# Antibody Fv variants against a sigma-70 family sigma factor

The target was a sigma-70 family RNA polymerase sigma factor from Bacillota.

Target sequence: MIYSNEEIELTLNLYSIAKSHIDKLNQKKQIERLEDFNKYEKNDYLYYLHIISIVNNWVKELLPDELEIITLRNFEKMSFDLISIHVGYANHSSIIRKYRKIIDKVRKMNDE

Starting VH and VL, each numbered sequentially: VH: EVQLVESGGGLVQPGGSLRLSCAASGFIINYESMNWVRQAPGKGLEWVGEIQWKPKTDTTHYAESVKGRFTISRDDSKNSLYLQMNSLKTEDTAVYYCAREIFEILAKNSILLDFDPWGQGTTVTVSS VL: DIVMTQTPLSLSVTPGQPASISCKSSQSLLSSWGNTYLNWVLQKPGQSPQRLIYEVSNRASGVPDRFSGSGSGTDFTLKISRVEAEDVGVYYCMQTDTYLTFGQGTKLEIK

The two are predicted to dock like this:
Amino acid sequence: MIYSNEEIELTLNLYSIAKSHIDKLNQKKQIERLEDFNKYEKNDYLYYLHIISIVNNWVKELLPDELEIITLRNFEKMSFDLISIHVGYANHSSIIRKYRKIIDKVRKMNDE
Amino acid sequence: EVQLVESGGGLVQPGGSLRLSCAASGFIINYESMNWVRQAPGKGLEWVGEIQWKPKTDTTHYAESVKGRFTISRDDSKNSLYLQMNSLKTEDTAVYYCAREIFEILAKNSILLDFDPWGQGTTVTVSS
Amino acid sequence: DIVMTQTPLSLSVTPGQPASISCKSSQSLLSSWGNTYLNWVLQKPGQSPQRLIYEVSNRASGVPDRFSGSGSGTDFTLKISRVEAEDVGVYYCMQTDTYLTFGQGTKLEIK
């Protein structure tokens, strides 16, 4: 499957949302059987599992400093200014350049 | 309750074939990475192989001792994992377990990678 | 292949006494990412394996705090501060860096 850089970012941005929804559905699963969920709940479950699975595959190929930037930017929604201070970069331009390289690395994983 | 149940074990002669099943309940197997692990009588645990979910097609990897003879597959519609064992040898005699890989991105730079649940096991005996 | 070597292979302990199990890998399990892919698994008599410790020192859910893991690189240790009767079984170290490899196992018995 071929992804654009924007699609990679969108999928990464959805990770924390997907985890939250899966947590809610898993809480419901402790009370009800999965096969008894309505079709919207089943579709949501599969959709969010798919997002989580794709992101987990990408994360397995990232270096710790790359995962930190992705976590801060895409999972925790931190601004680049705050990220640069947090990880000790001189300015946000340097962190943006690093981030773009990470996104391109992830995109190339999907180019085959 | 999250559970794995293996079945299909039995007695078979060398050179024969068996197909093991691993039925999942309490979770959807579609996107999971799954493993087979075996334990010969009185021996330790030995990894057999894995199937990893990928967007295009699953990837499989095998221990050198079984490569070319064993094939791992899954059927999403039956929520089940399979191990096709061909050209069986007496050394393949073991209890066979399936296990689900659990993977989670924890706090910054921390990753959980472990296996839960494990099935109960199914016994394969290869004997003349 | 990564070879995992456990010592001792058998351990007999009086209840309430400590136990220590060593695991050595043939190559470093410290990834370039800083993660160390070493887990401990317990197989109680007549049961399937169950998770115990992940990434060297983190206890799985429901594991008592008398279990602790430590180590780095190639040398790892599982300790039980006070052995109880329920701790009987075979303890395996397991690397998860390149597929899976298990140590030979350490059988813990009550004296």

Every structure and binding effect described here was computed, not measured.

## 1. VH I111N

VH Ile111, in CDR-H3, rested against target Leu67. According to the prediction, the I111N mutant bound worse than the starting sequence, which remained the working design. It could not be placed reliably on the target. Asparagine lacks isoleucine's branch next to the backbone, so shape may have mattered.

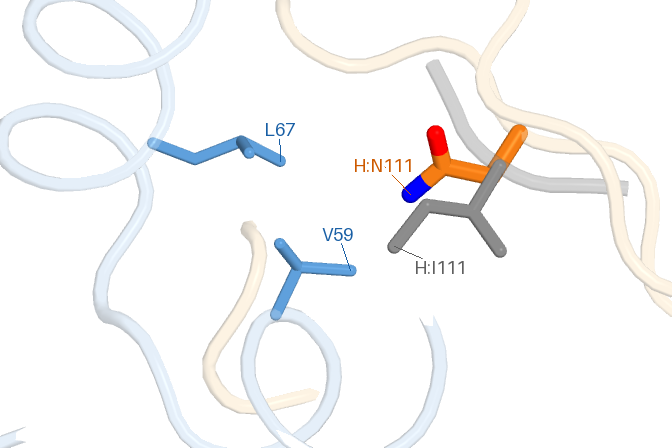
VH I111N near target Val59 and Leu67, with the old side chain gray, the new one orange and target residues blue. These views use one predicted model apiece and draw its polar contacts as dashes; a bond that most other predictions lack is treated as absent in the text.

## 2. VH F27Q

VH Phe27, in CDR-H1, only grazed target Lys29. The computed verdict on F27Q was roughly neutral for binding, and the edit was not kept. Glutamine hydrogen-bonded to target Lys29 and Tyr45, and VH Tyr31 gained a backbone hydrogen bond to target Ser53. These bonds may have merely replaced bonds to water.

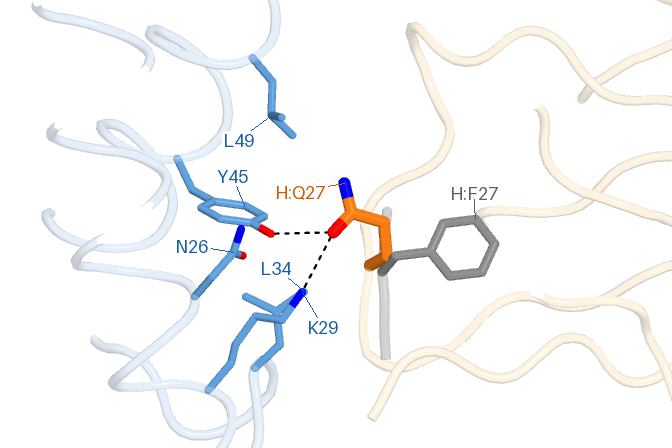
VH F27Q with target Lys29, Leu34 and Tyr45.

## 3. VH I105L

VH Ile105, in CDR-H3, nestled among target Tyr15, Val59 and Phe75. I105L seemed to diminish predicted affinity and was dropped. No dependable pose emerged. Since leucine has the same size and similar hydrophobicity, this patch probably preferred isoleucine's branching.

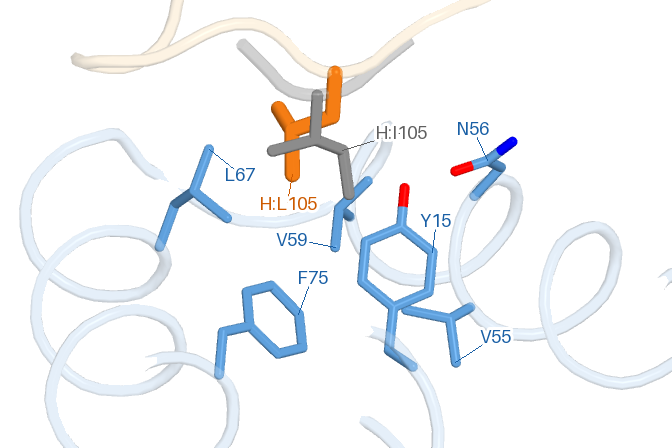
VH I105L with target Tyr15, Val59 and Phe75.

## 4. VH W53S/E104D

VH Trp53, in CDR-H2, lay against target His50, Ser53 and Ile54, with a backbone hydrogen bond to Asn57. VH Glu104, in CDR-H3, formed a salt bridge with target Lys19. The W53S/E104D substitutions reduced predicted affinity and were set aside. The new contacts were uncertain. Removing a broad ring, shortening the acid's reach, or both could have been responsible.

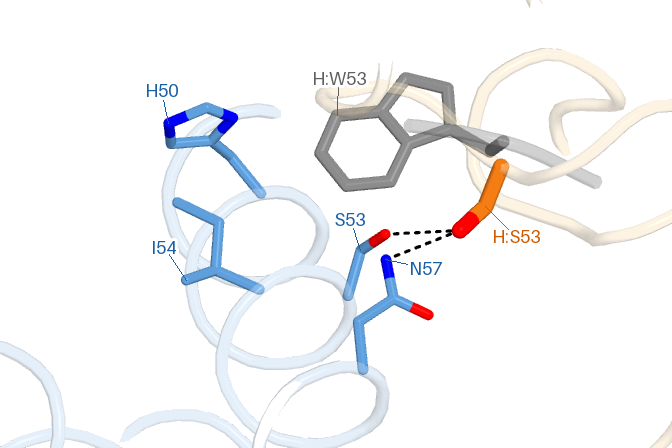
VH W53S with target His50, Ser53, Ile54 and Asn57.

## 5. VH K108D

This mutant reversed the charge of VH Lys108, a CDR-H3 residue with no lasting target contact. The predicted call was reduced binding, so lysine stayed. There was no trustworthy pose to explain the loss, though repulsion from nearby target Glu68 was one possibility.

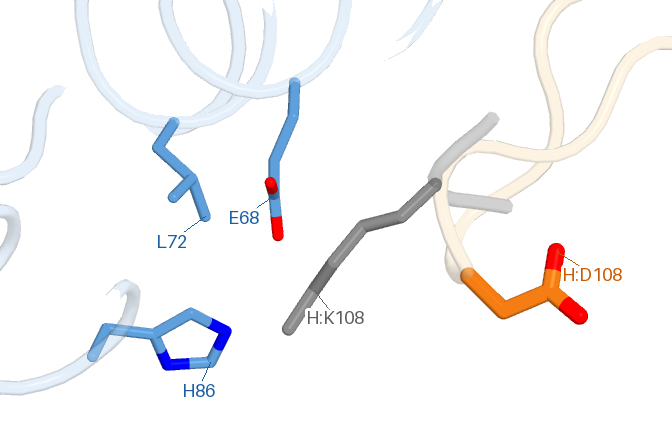
VH K108D with target Glu68, Leu72 and His86.

## 6. VH K54R/F103V

VH Lys54, in CDR-H2, brushed target Asn57, while VH Phe103, in CDR-H3, pressed against target Asn56, Val59 and Lys60. The K54R/F103V mutant was predicted to bind worse than the working design and was discarded. Its placement was unresolved. Valine would likely cover less of the helix than phenylalanine, but the two edits were not tested separately.

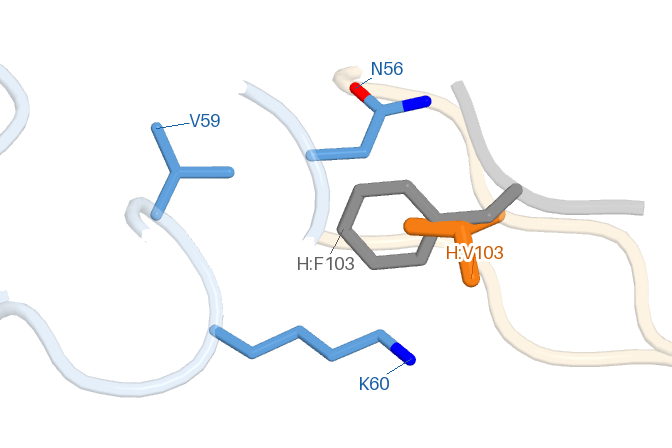
VH F103V with target Asn56, Val59 and Lys60.

## 7. VH Q52R/VL S31Y

Neither VH Gln52, in CDR-H2, nor VL Ser31, in CDR-L1, touched the target consistently. The computed verdict on the pair was stabilizing for binding, and both edits entered the working design.

VL Tyr31 still made no regular contact, and VH Arg52 sat close to target Lys60, a normally unfavorable pairing of positive charges. The contacts did not explain the gain, and neither edit could be credited alone.

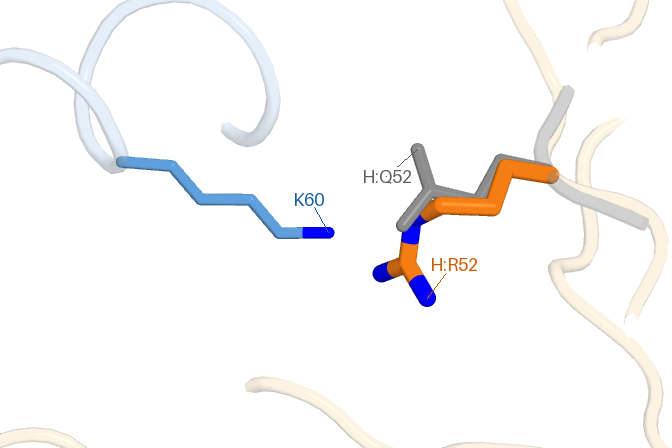
VH Q52R with target Lys60.

## 8. VH Y31S/F103K

VH Tyr31, in CDR-H1, leaned on target Leu49, His50 and Ser53, and VH Phe103 covered target Asn56, Val59 and Lys60. Y31S/F103K seemed to diminish modelled affinity sharply and was not kept. No reliable pose was found. The pair removed two aromatic rings and may have put another positive charge beside target Lys60, any of which could have contributed.

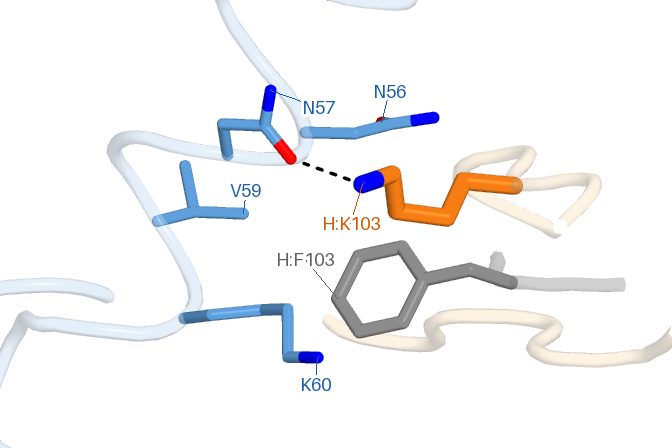
VH F103K with target Asn56, Asn57, Val59 and Lys60.

## 9. VH Y31R/VL S32T

This mutant replaced the VH Tyr31 ring on target Leu49, His50 and Ser53, along with VL Ser32, a CDR-L1 residue without a steady contact. The substitutions greatly reduced predicted affinity, leaving the working design unchanged. The new contacts could not be assigned. A flexible, charged arginine plausibly suited the site poorly, although the VL edit may have shared the blame.

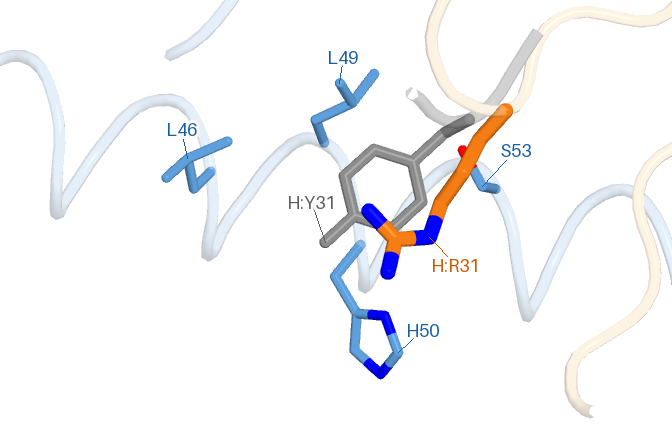
VH Y31R with target Leu46, Leu49, His50 and Ser53.

## 10. VH I111T

In the working design, VH Ile111 now only skimmed target Val59 and Leu67. The predicted call on I111T was enhanced binding, and the edit was carried forward.

Threonine kept the same light contacts, while VH Lys56 lost its packing against target Glu112, so the contacts offered no clear cause. Unlike the asparagine tried in the starting background, threonine branches as isoleucine does. This position may have depended more on shape than on hydrophobicity.

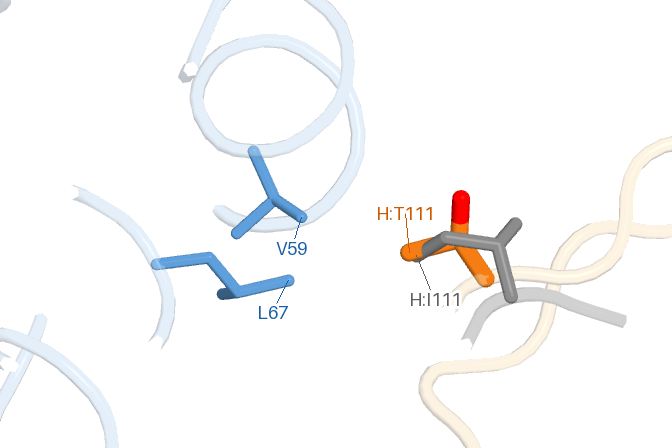
VH I111T with target Val59 and Leu67.

## 11. VH Y31D

Here aspartate replaced VH Tyr31, which lay on target Leu49, His50 and Ser53. According to the prediction, the mutant bound about as well as the working design, and tyrosine was retained.

The pose shifted. VH Asp31 contacted target His50 and Ser53, hydrogen-bonded to His50 and made a backbone hydrogen bond to Asn57. VH Glu32 gained a hydrogen bond to target Ser53, and VH Pro55 and Lys56 reached target Asn110 and Asp111, respectively. Meanwhile, VH Ile28 left target Tyr45, and VH Trp53 came off target His50 and Ser53. Gains and losses apparently balanced.

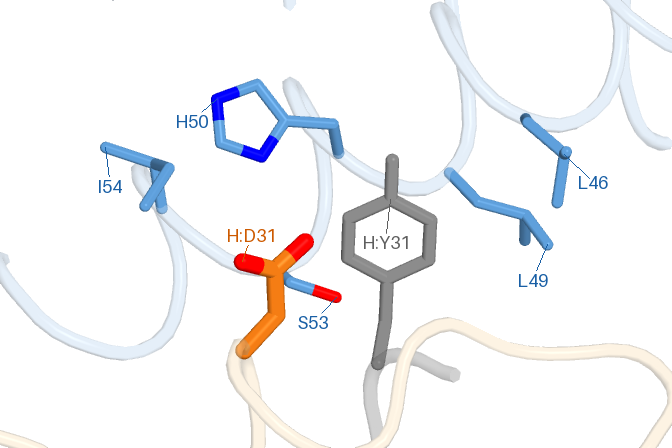
VH Y31D with target Leu49, His50 and Ser53.

## 12. VH W53Y

VH Trp53 spanned target His50, Ser53 and Ile54 and made a backbone hydrogen bond to Asn57. The computed verdict on W53Y was stabilizing for binding, and this mutant became the working design.

Tyrosine gave up target Ile54 but kept the other contacts and added a hydrogen bond to His50. VH Pro55 also settled against that histidine. VH Tyr31 reached target Leu46 and traded its packing on target Ser53 for a backbone hydrogen bond. The smaller ring and its hydroxyl probably allowed a closer fit around target His50.

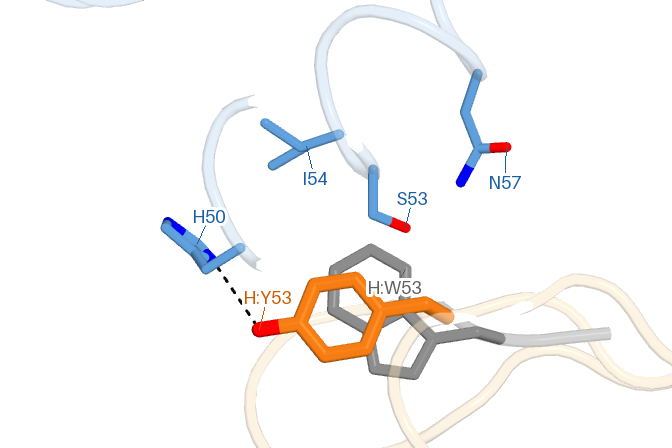
VH W53Y with target His50, Ser53, Ile54 and Asn57.

## 13. VH Y31D alongside VH Tyr53

VH Tyr31 now touched target Leu46, Leu49 and His50, with a backbone hydrogen bond to Ser53. In this setting, Y31D seemed to diminish predicted affinity severely, and it was rejected.

The pose shifted again, with VH Asp31 and Glu32 making the same contacts as in mutant 11, and VH Ile28 again leaving target Tyr45. VH Tyr53 moved onto target Ile54 and Asn57, losing both its packing and its hydrogen bond with His50. The edit likely cost more this time because it undid the arrangement that came with W53Y. An edit that is neutral in one background need not be neutral in another.

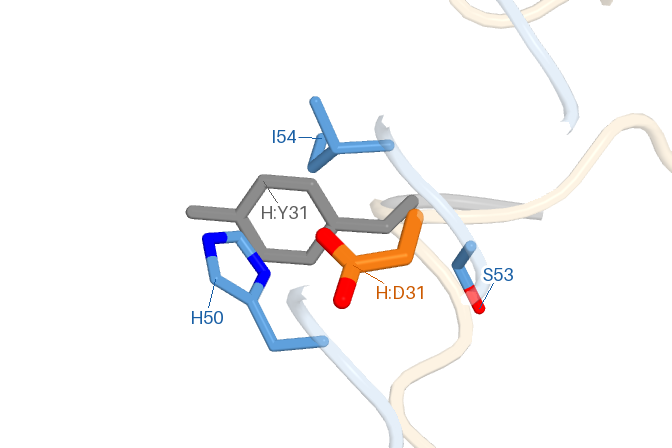
VH Y31D with target His50, Ser53 and Ile54, the old binder laid onto the new pose.

## 14. VH E101A/I105W

In CDR-H3, VH Glu101 formed a salt bridge with target Lys60, and VH Ile105 sat against target Tyr15, Val59 and Phe75. The E101A/I105W substitutions greatly reduced predicted affinity and were not kept. The mutant had no convincing pose. Alanine cannot form the salt bridge, and tryptophan may have crowded the patch, but their effects could not be separated.

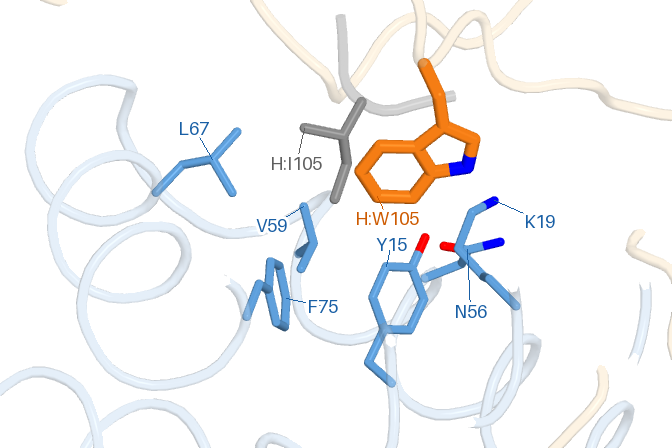
VH I105W with target Tyr15, Val59 and Phe75, the mutant laid onto the earlier design's pose.

## The final design and what the target wants

Mutant 12 was the best overall, carrying VH Q52R/W53Y/I111T and VL S31Y. It was predicted to bind far better than the start, with moderate confidence in its modelled interface.

Final sequences: VH: EVQLVESGGGLVQPGGSLRLSCAASGFIINYESMNWVRQAPGKGLEWVGEIRYKPKTDTTHYAESVKGRFTISRDDSKNSLYLQMNSLKTEDTAVYYCAREIFEILAKNSTLLDFDPWGQGTTVTVSS VL: DIVMTQTPLSLSVTPGQPASISCKSSQSLLYSWGNTYLNWVLQKPGQSPQRLIYEVSNRASGVPDRFSGSGSGTDFTLKISRVEAEDVGVYYCMQTDTYLTFGQGTKLEIK

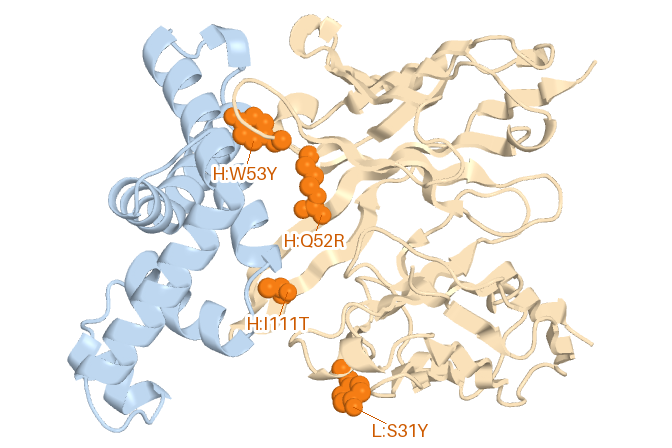
The whole final complex, with the target pale blue, the binder pale orange and side chains that differ from the start as orange spheres.

The predictions favored an interface carried by VH against the target's helices. Around target His50, they favored tyrosines at VH 31 and 53, supported by VH Pro55, with VH Ile28 on target Tyr45 and Leu49. In CDR-H3, they favored retaining aromatic Phe103 over target Asn56, Val59 and Lys60, branched Ile105 in the target's Tyr15, Val59 and Phe75 patch, and acidic Glu101 opposite target Lys60. The evidence for VH Phe103 and Glu101 came only from double mutants. VH Asn109 added a hydrogen bond to target Thr71, and small, branched threonine did best at VH 111. VH Arg52 and VL Tyr31 were favored as a pair, for unclear reasons.

The predictions argued against leucine at VH 105, aspartate at VH 108, asparagine at VH 111, and aspartate at VH 31 once VH Tyr53 was present. They also disfavored every double mutant that removed a ring from VH 31, 53 or 103. Extra hydrogen bonds alone did not ensure better predicted binding, and the bond that accompanied a gain at target His50 came with additional packing around it.